Designing a nanobody against an SMI1/KNR4 family protein

The target is an SMI1/KNR4 family protein from Pseudomonadota: MRRYHSHLGRDIVLTGGSARDLAPGQFGVLAIDGGAGGWSVVHKGPDGEVVELNNEMHFELPEEALGFVKELIGLMASEDPAA

The starting nanobody, numbered sequentially along its chain: QVQLVESGGGLVQAGGSLRLSCAASGNIGLFNNMGWYRQTPGSQRELVATIMRRLGIFAGNTNYVDSVKGRFTISGDNAKNTVYLQMSSLKPEDTAVYYCNLFILVAPTLSRYNYWGQGTQVTVSS

Here is the predicted structure of the unmutated complex.
């Protein structure tokens, strides 16, 4: 089951599936082994390339992973010099 | 420029303890992980332990390889940008070169960088 979040104009997809559930530009919170292996955080770029954002560190709970992505998005918005 | 200063390795008998430290200097940004990997001759480096740093502070999120869980503890000192690995109940199988690792995520571009220390030998004798 996919859940969709929006934070500061950026899309975050929480899914038990894979990065295939992401559209280009979206952030993902992906279950590992159905959640038993934790939750990873990723970004799908405009070319479709999926990048893990937290290297080999996974979150125990999806809410923690979502919080990490929201914090990252907030920093991206505050560091944009065009603003 | 980013620099890592490792210390704390050495020779210890099985069942003993060691404490490794790794201090990061330079501009490491606000989102990074620090920790240790270890390597024996003829093998690839393996993750030992990492701790997350978010918005400039160590947030308590940690990850360990299964073989060290319950024996090793990673912690951070926010004021010093330093992480510590407390290694207890050491076994001969823990013998390796331990490398400090700093992973940096640059927020605006989502660029990822890895930096490595020079390594410190840990030898556990039976």

Every structure and binding outcome here comes from prediction rather than measurement.

1. Problem: The binder's F103, in CDR3, rests against target loop residues L53, N54 and N55. Should F103L be avoided? Solution: Yes, predicted binding drops. Leucine keeps N54 and N55 but loses L53, and contacts shift elsewhere. The smaller side chain probably covers this loop less well.

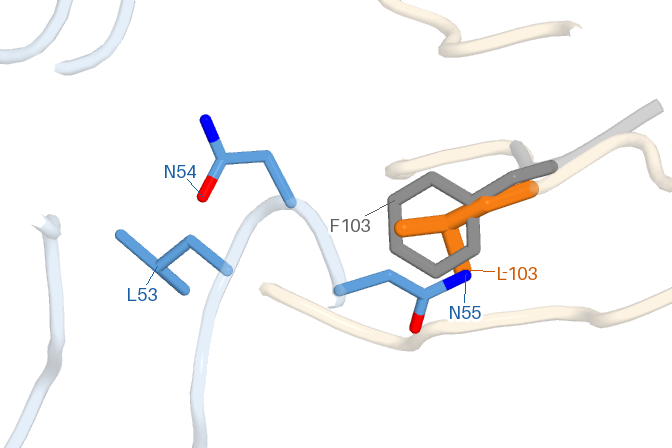
F103L beside target L53, N54 and N55, with the old side chain gray, the new one orange and target residues blue. Each close-up shows one of several predicted models, with close polar atoms joined by dashes; the text follows the consensus of the predictions, so the two can differ.

2. Problem: F103V alters the same loop contact, while L110I alters a CDR3 leucine nestled among target F27, H43, L53, L72 and M76. Can this variant out-bind the starting nanobody? Solution: No, it is predicted to fall short. No reliable pose emerges, so contacts cannot explain why.

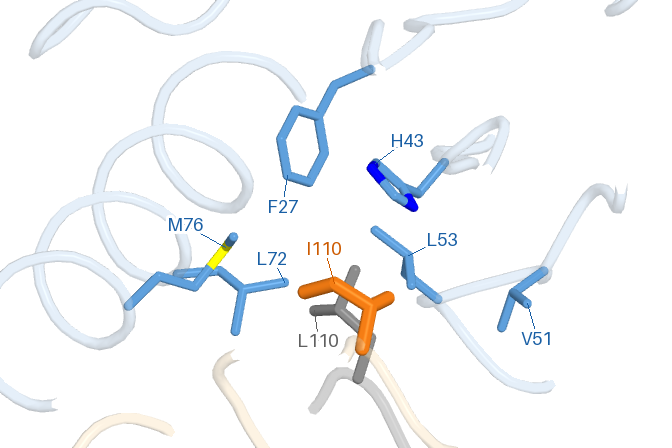
L110I among target F27, H43, V51, L53, L72 and M76.

3. Problem: In CDR3, L105 touches target L53 and L72, and R112 touches target V51. True or false: L105I with R112K changes binding very little. Solution: True, as modelled. Both keep their partners, plausibly because hydrophobicity and charge are preserved. The starting nanobody remains the working design.

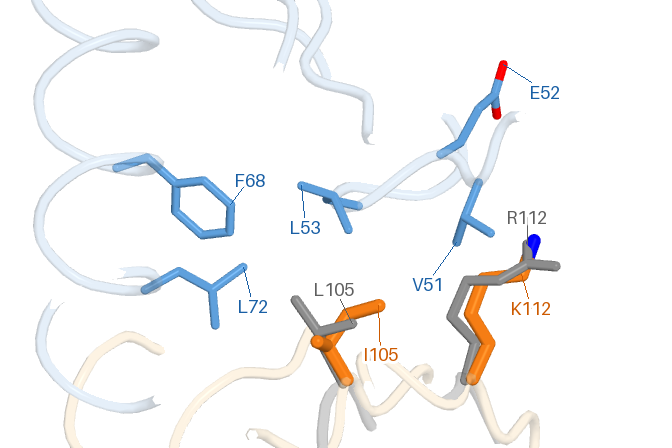
L105I and R112K with target V51, E52, L53, F68 and L72.

4. Problem: I51, in CDR2, only grazes target M57. Does I51D cost any binding? Solution: Yes, predicted binding weakens, and the nanobody's placement becomes uncertain. So faint a contact explains little; a charge here may disturb the binder's own packing.

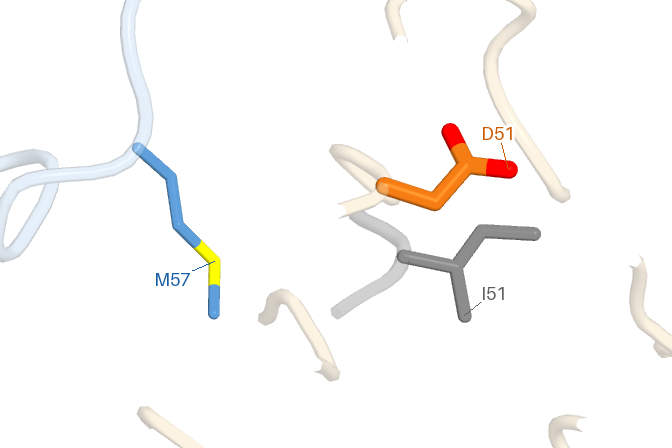
I51D near target M57.

5. Problem: R54, in CDR2, lies against target F68 and forms a salt bridge with target E71, while binder L105 meets target L53 and L72. Is R54K with L105M a favourable change? Solution: No, it is predicted to be strongly unfavourable. Both substitutions look conservative, but there is no dependable pose, and neither can be blamed alone.

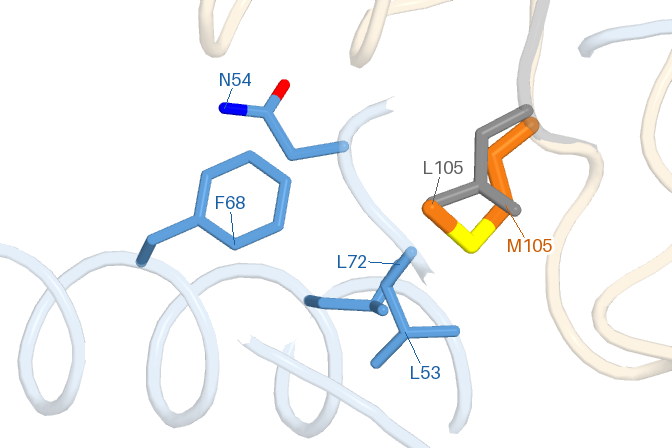
L105M with target L53, N54, F68 and L72.

6. Problem: Binder F103 covers the target's L53 to N55 loop, and binder L110 occupies the largely hydrophobic patch around target F27. Should F103V with L110S be avoided? Solution: Yes, computed binding drops sharply, leaving no trustworthy pose. The loss exceeds that in round 2, which also has V103, suggesting that small, polar serine suits the patch less than isoleucine does.

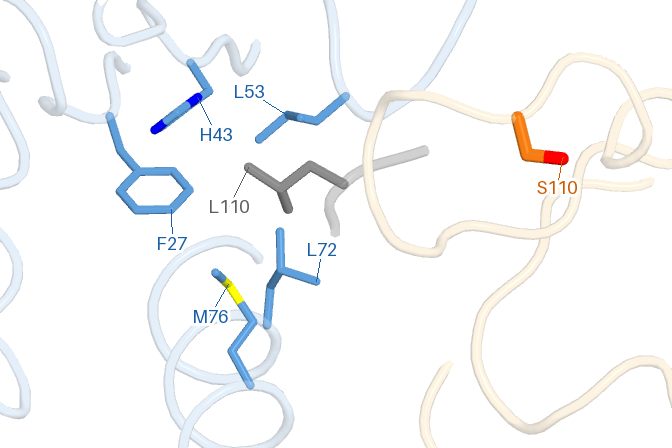
L110S, overlaid on the earlier pose, with target F27, H43, L53, L72 and M76.

7. Problem: In CDR3, F103 lies on target L53, N54 and N55, and P108 on target E79. Can F103W with P108S out-bind the working design? Solution: Yes, it is predicted to, and both substitutions carry forward. Tryptophan retains the loop contacts, while serine just brushes target D80. The broader ring may cover the loop better, though its contribution is not isolated.

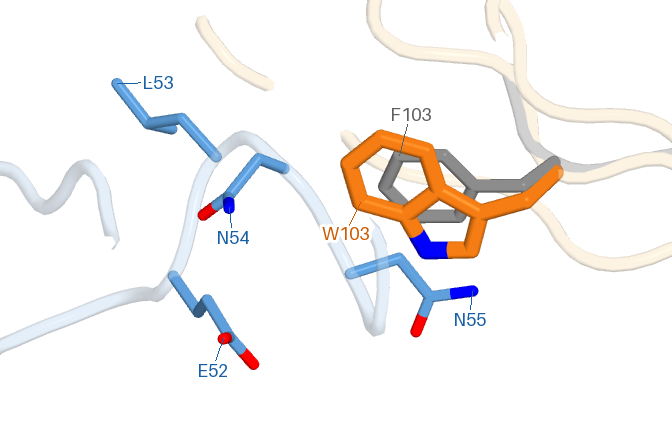
F103W beside target E52, L53, N54 and N55.

8. Problem: L55, in CDR2, touches target E71, and binder L105 touches target L53 and L72. True or false: L55Y with L105F changes binding very little. Solution: False; modelled binding deteriorates greatly. The aromatic rings might crowd the target helix, but without a reliable pose that remains a guess.

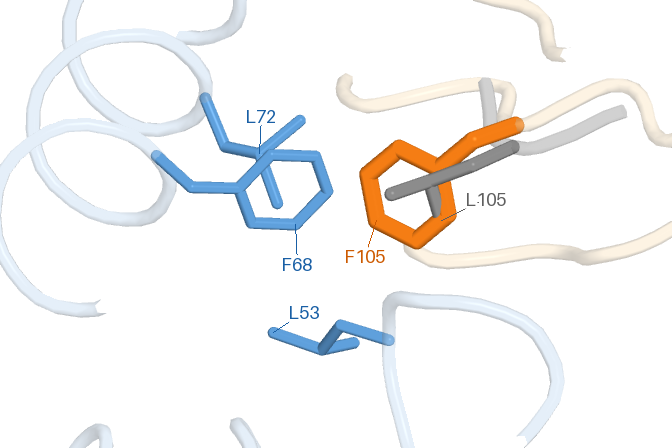
L105F with target L53, F68 and L72.

9. Problem: L30, in CDR1, meets target L75, while binder L110 now contacts target F27, H43, L53 and L72. Does L30N with L110I cost anything? Solution: Yes, expected binding declines. Asparagine still reaches L75, but isoleucine trades L53 and L72 for target M76. Its branching may fit the patch less well, although L30N could also contribute.

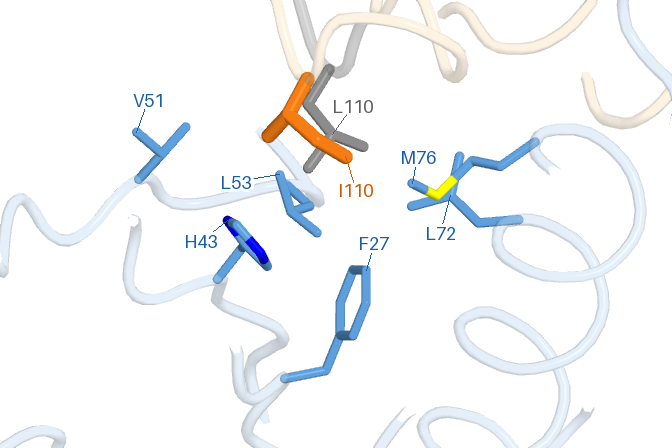
L110I with target F27, H43, V51, L53, L72 and M76.

10. Problem: Binder L30 leans on target L75, and binder S108 skims target D80. Is L30R with S108G favourable? Solution: It is neutral in the prediction, so the working design stands. Arginine keeps the L75 contact, perhaps through its hydrocarbon stem, and glycine only grazes target E79 and D80.

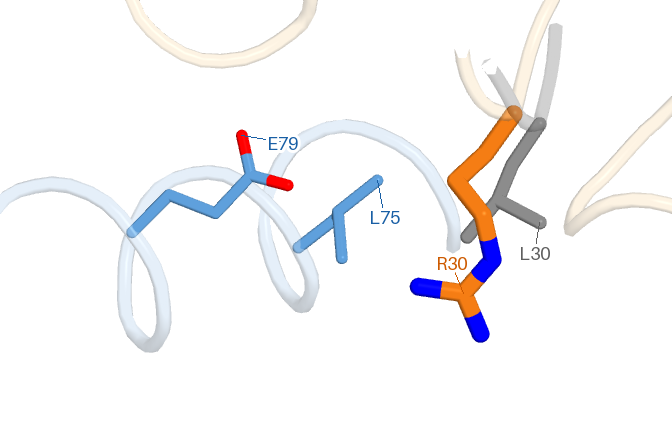
L30R near target L75 and E79.

11. Problem: Binder L30 touches target L75, and binder R112 touches V51 on a target strand. Should L30K with R112Q be avoided? Solution: No, the pair boosts predicted binding and joins the working design. Lysine stays on L75, while glutamine hydrogen-bonds to the backbone of target E52. That bond is a plausible source of the gain, but neither substitution is tested alone.

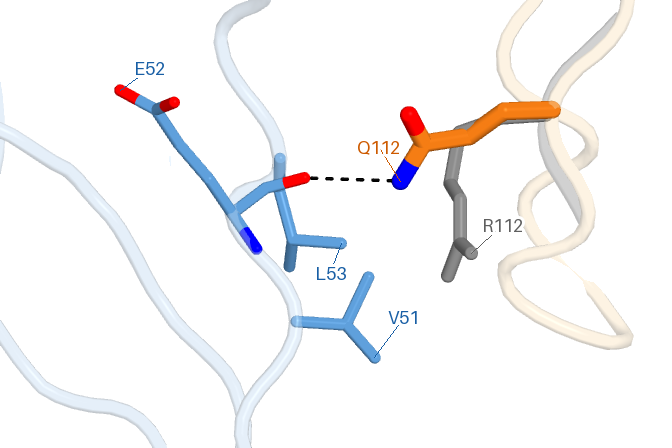
R112Q beside target V51, E52 and L53.

12. Problem: In CDR3, A107 sits against target L75, and S108 lightly touches target E79. Can A107L with S108N out-bind the working design? Solution: No, it is computed to fall far short. Leucine reaches target L75, M76 and E79, while asparagine finds no lasting partner. Binder K30, F31 and N33 lose their contacts with target L75, E71 and N54, respectively, so the added bulk may push the binder out of position.

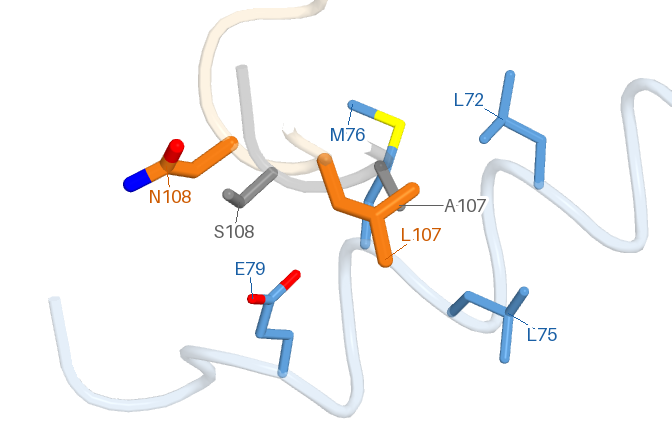
A107L and S108N with target L72, L75, M76 and E79.

13. Problem: Binder R54 engages target F68 and E71, and binder Q112 bonds to the target's E52 backbone. True or false: R54D with Q112N changes binding very little. Solution: False; predicted binding deteriorates severely. The salt bridge and backbone bond both vanish. Aspartate is probably repelled by E71, and asparagine may be too short to bond with E52.

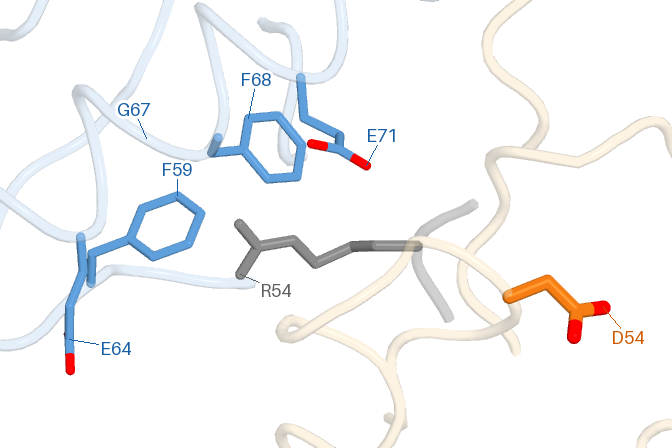
R54D with target F59, E64, G67, F68 and E71.

14. Problem: I57, in CDR2, has no consistent contact with the target. Does I57N cost any binding? Solution: No, it gains predicted binding and enters the working design. Asparagine has no stable target partner either, so contacts do not explain the gain. An effect on the binder loop's shape is possible.

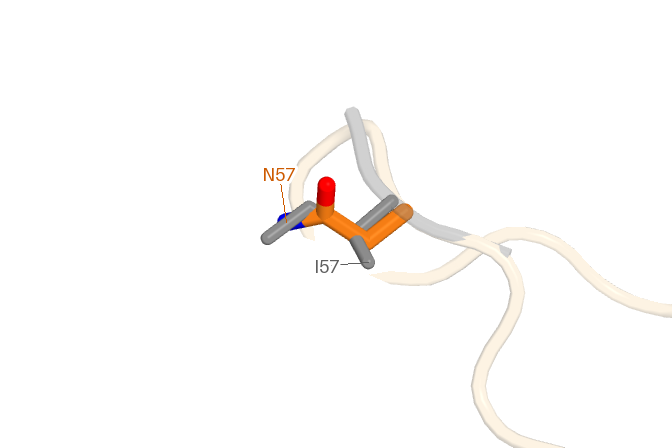
I57N, with no target residue close enough to draw.

15. Problem: Binder L55 now touches target E71 and L75, and binder L110 touches target F27, H43, L53 and L72. Is L55F with L110F favourable? Solution: No, it is modelled as highly unfavourable. F55 keeps its partners, F110 exchanges target L72 for M76, and binder N33 loses its bond to the target's N54 backbone. One or both rings may be too bulky.

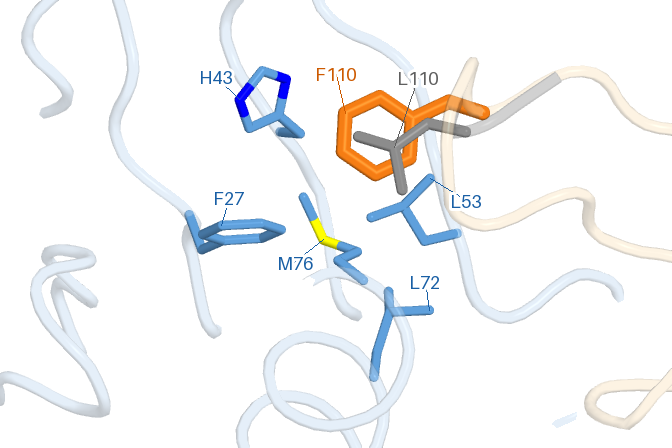
L110F among target F27, H43, L53, L72 and M76.

16. Problem: In CDR3, W103 covers target L53, N54 and N55, whereas N114 has no regular target partner. Should W103G with N114E be avoided? Solution: Yes, predicted binding drops steeply, and no convincing pose remains. Losing the ring is a likely cause, consistent with round 1, though adding negative charge against an acidic target may also hurt.

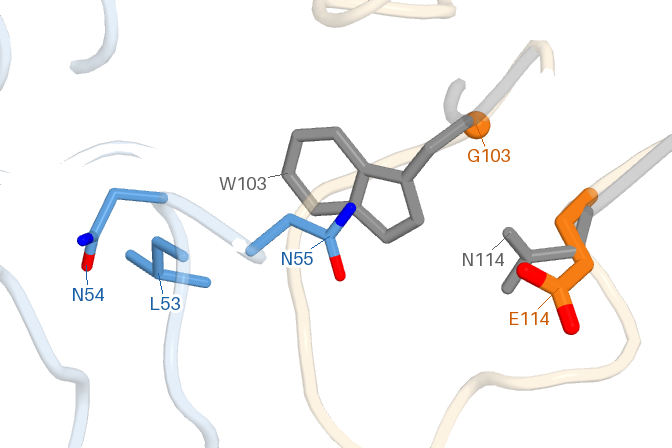
W103G and N114E, overlaid on the earlier pose, with target L53, N54 and N55.

17. Problem: Binder S108 brushes target E79 and P81, and binder L110 sits among target F27, H43, L53 and L72. Can S108A with L110I out-bind the working design? Solution: No, its predicted binding falls short. Alanine grazes target M76, and isoleucine again gives up L53 and L72 for M76. The echo of round 9 points toward L110I without isolating it.

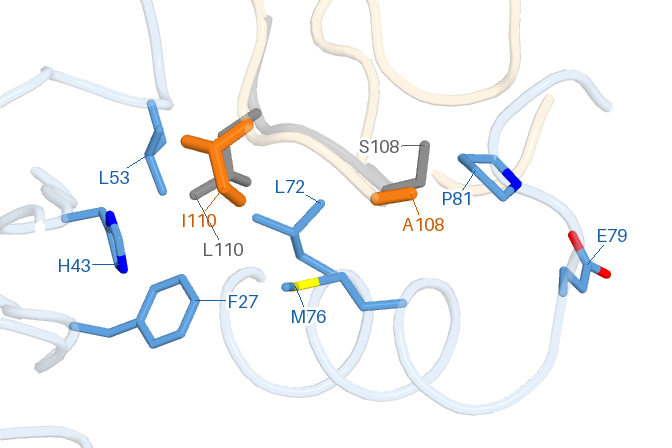
L110I and S108A with target F27, H43, L53, L72, M76, E79 and P81.

The best design carries L30K, I57N, F103W, P108S and R112Q, and is predicted to bind far better than the start, with a confidently modelled interface: QVQLVESGGGLVQAGGSLRLSCAASGNIGKFNNMGWYRQTPGSQRELVATIMRRLGNFAGNTNYVDSVKGRFTISGDNAKNTVYLQMSSLKPEDTAVYYCNLWILVASTLSQYNYWGQGTQVTVSS

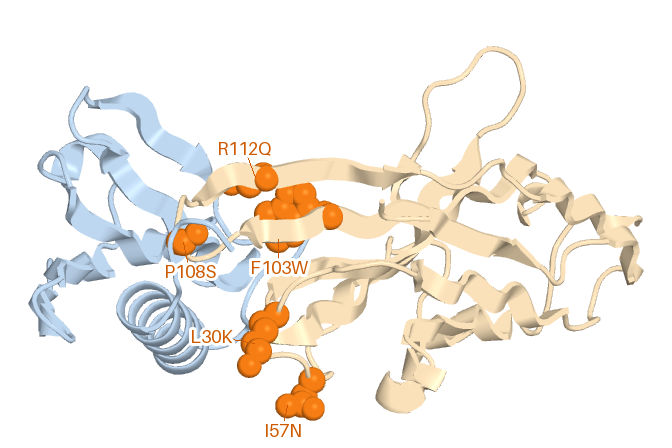
The whole final complex, with the target pale blue, the binder pale orange and side chains that differ from the start as orange spheres.

The predictions favour a binder that covers both the target's helix face, from F68 to L75, and its neighbouring L53 to F59 loop. In CDR3, that means a large aromatic at 103, leucine at 110, leucine or isoleucine at 105, and probably a small residue at 107. Binder R54 supplies a salt bridge to target E71, and glutamine at 112 reaches the target's E52 backbone. Binder F31 and M52 add hydrophobic packing, and binder N33, Y37 and N63 add hydrogen bonds, though none of these is varied. Binder positions 30 and 108 accept some variety, and asparagine is preferred to isoleucine at 57.

The predictions disfavour shrinking binder position 103 or placing aspartate at 51. On the less certain evidence of paired substitutions, they also disfavour replacing R54 or L110, and adding bulk at 55, 105 or 107.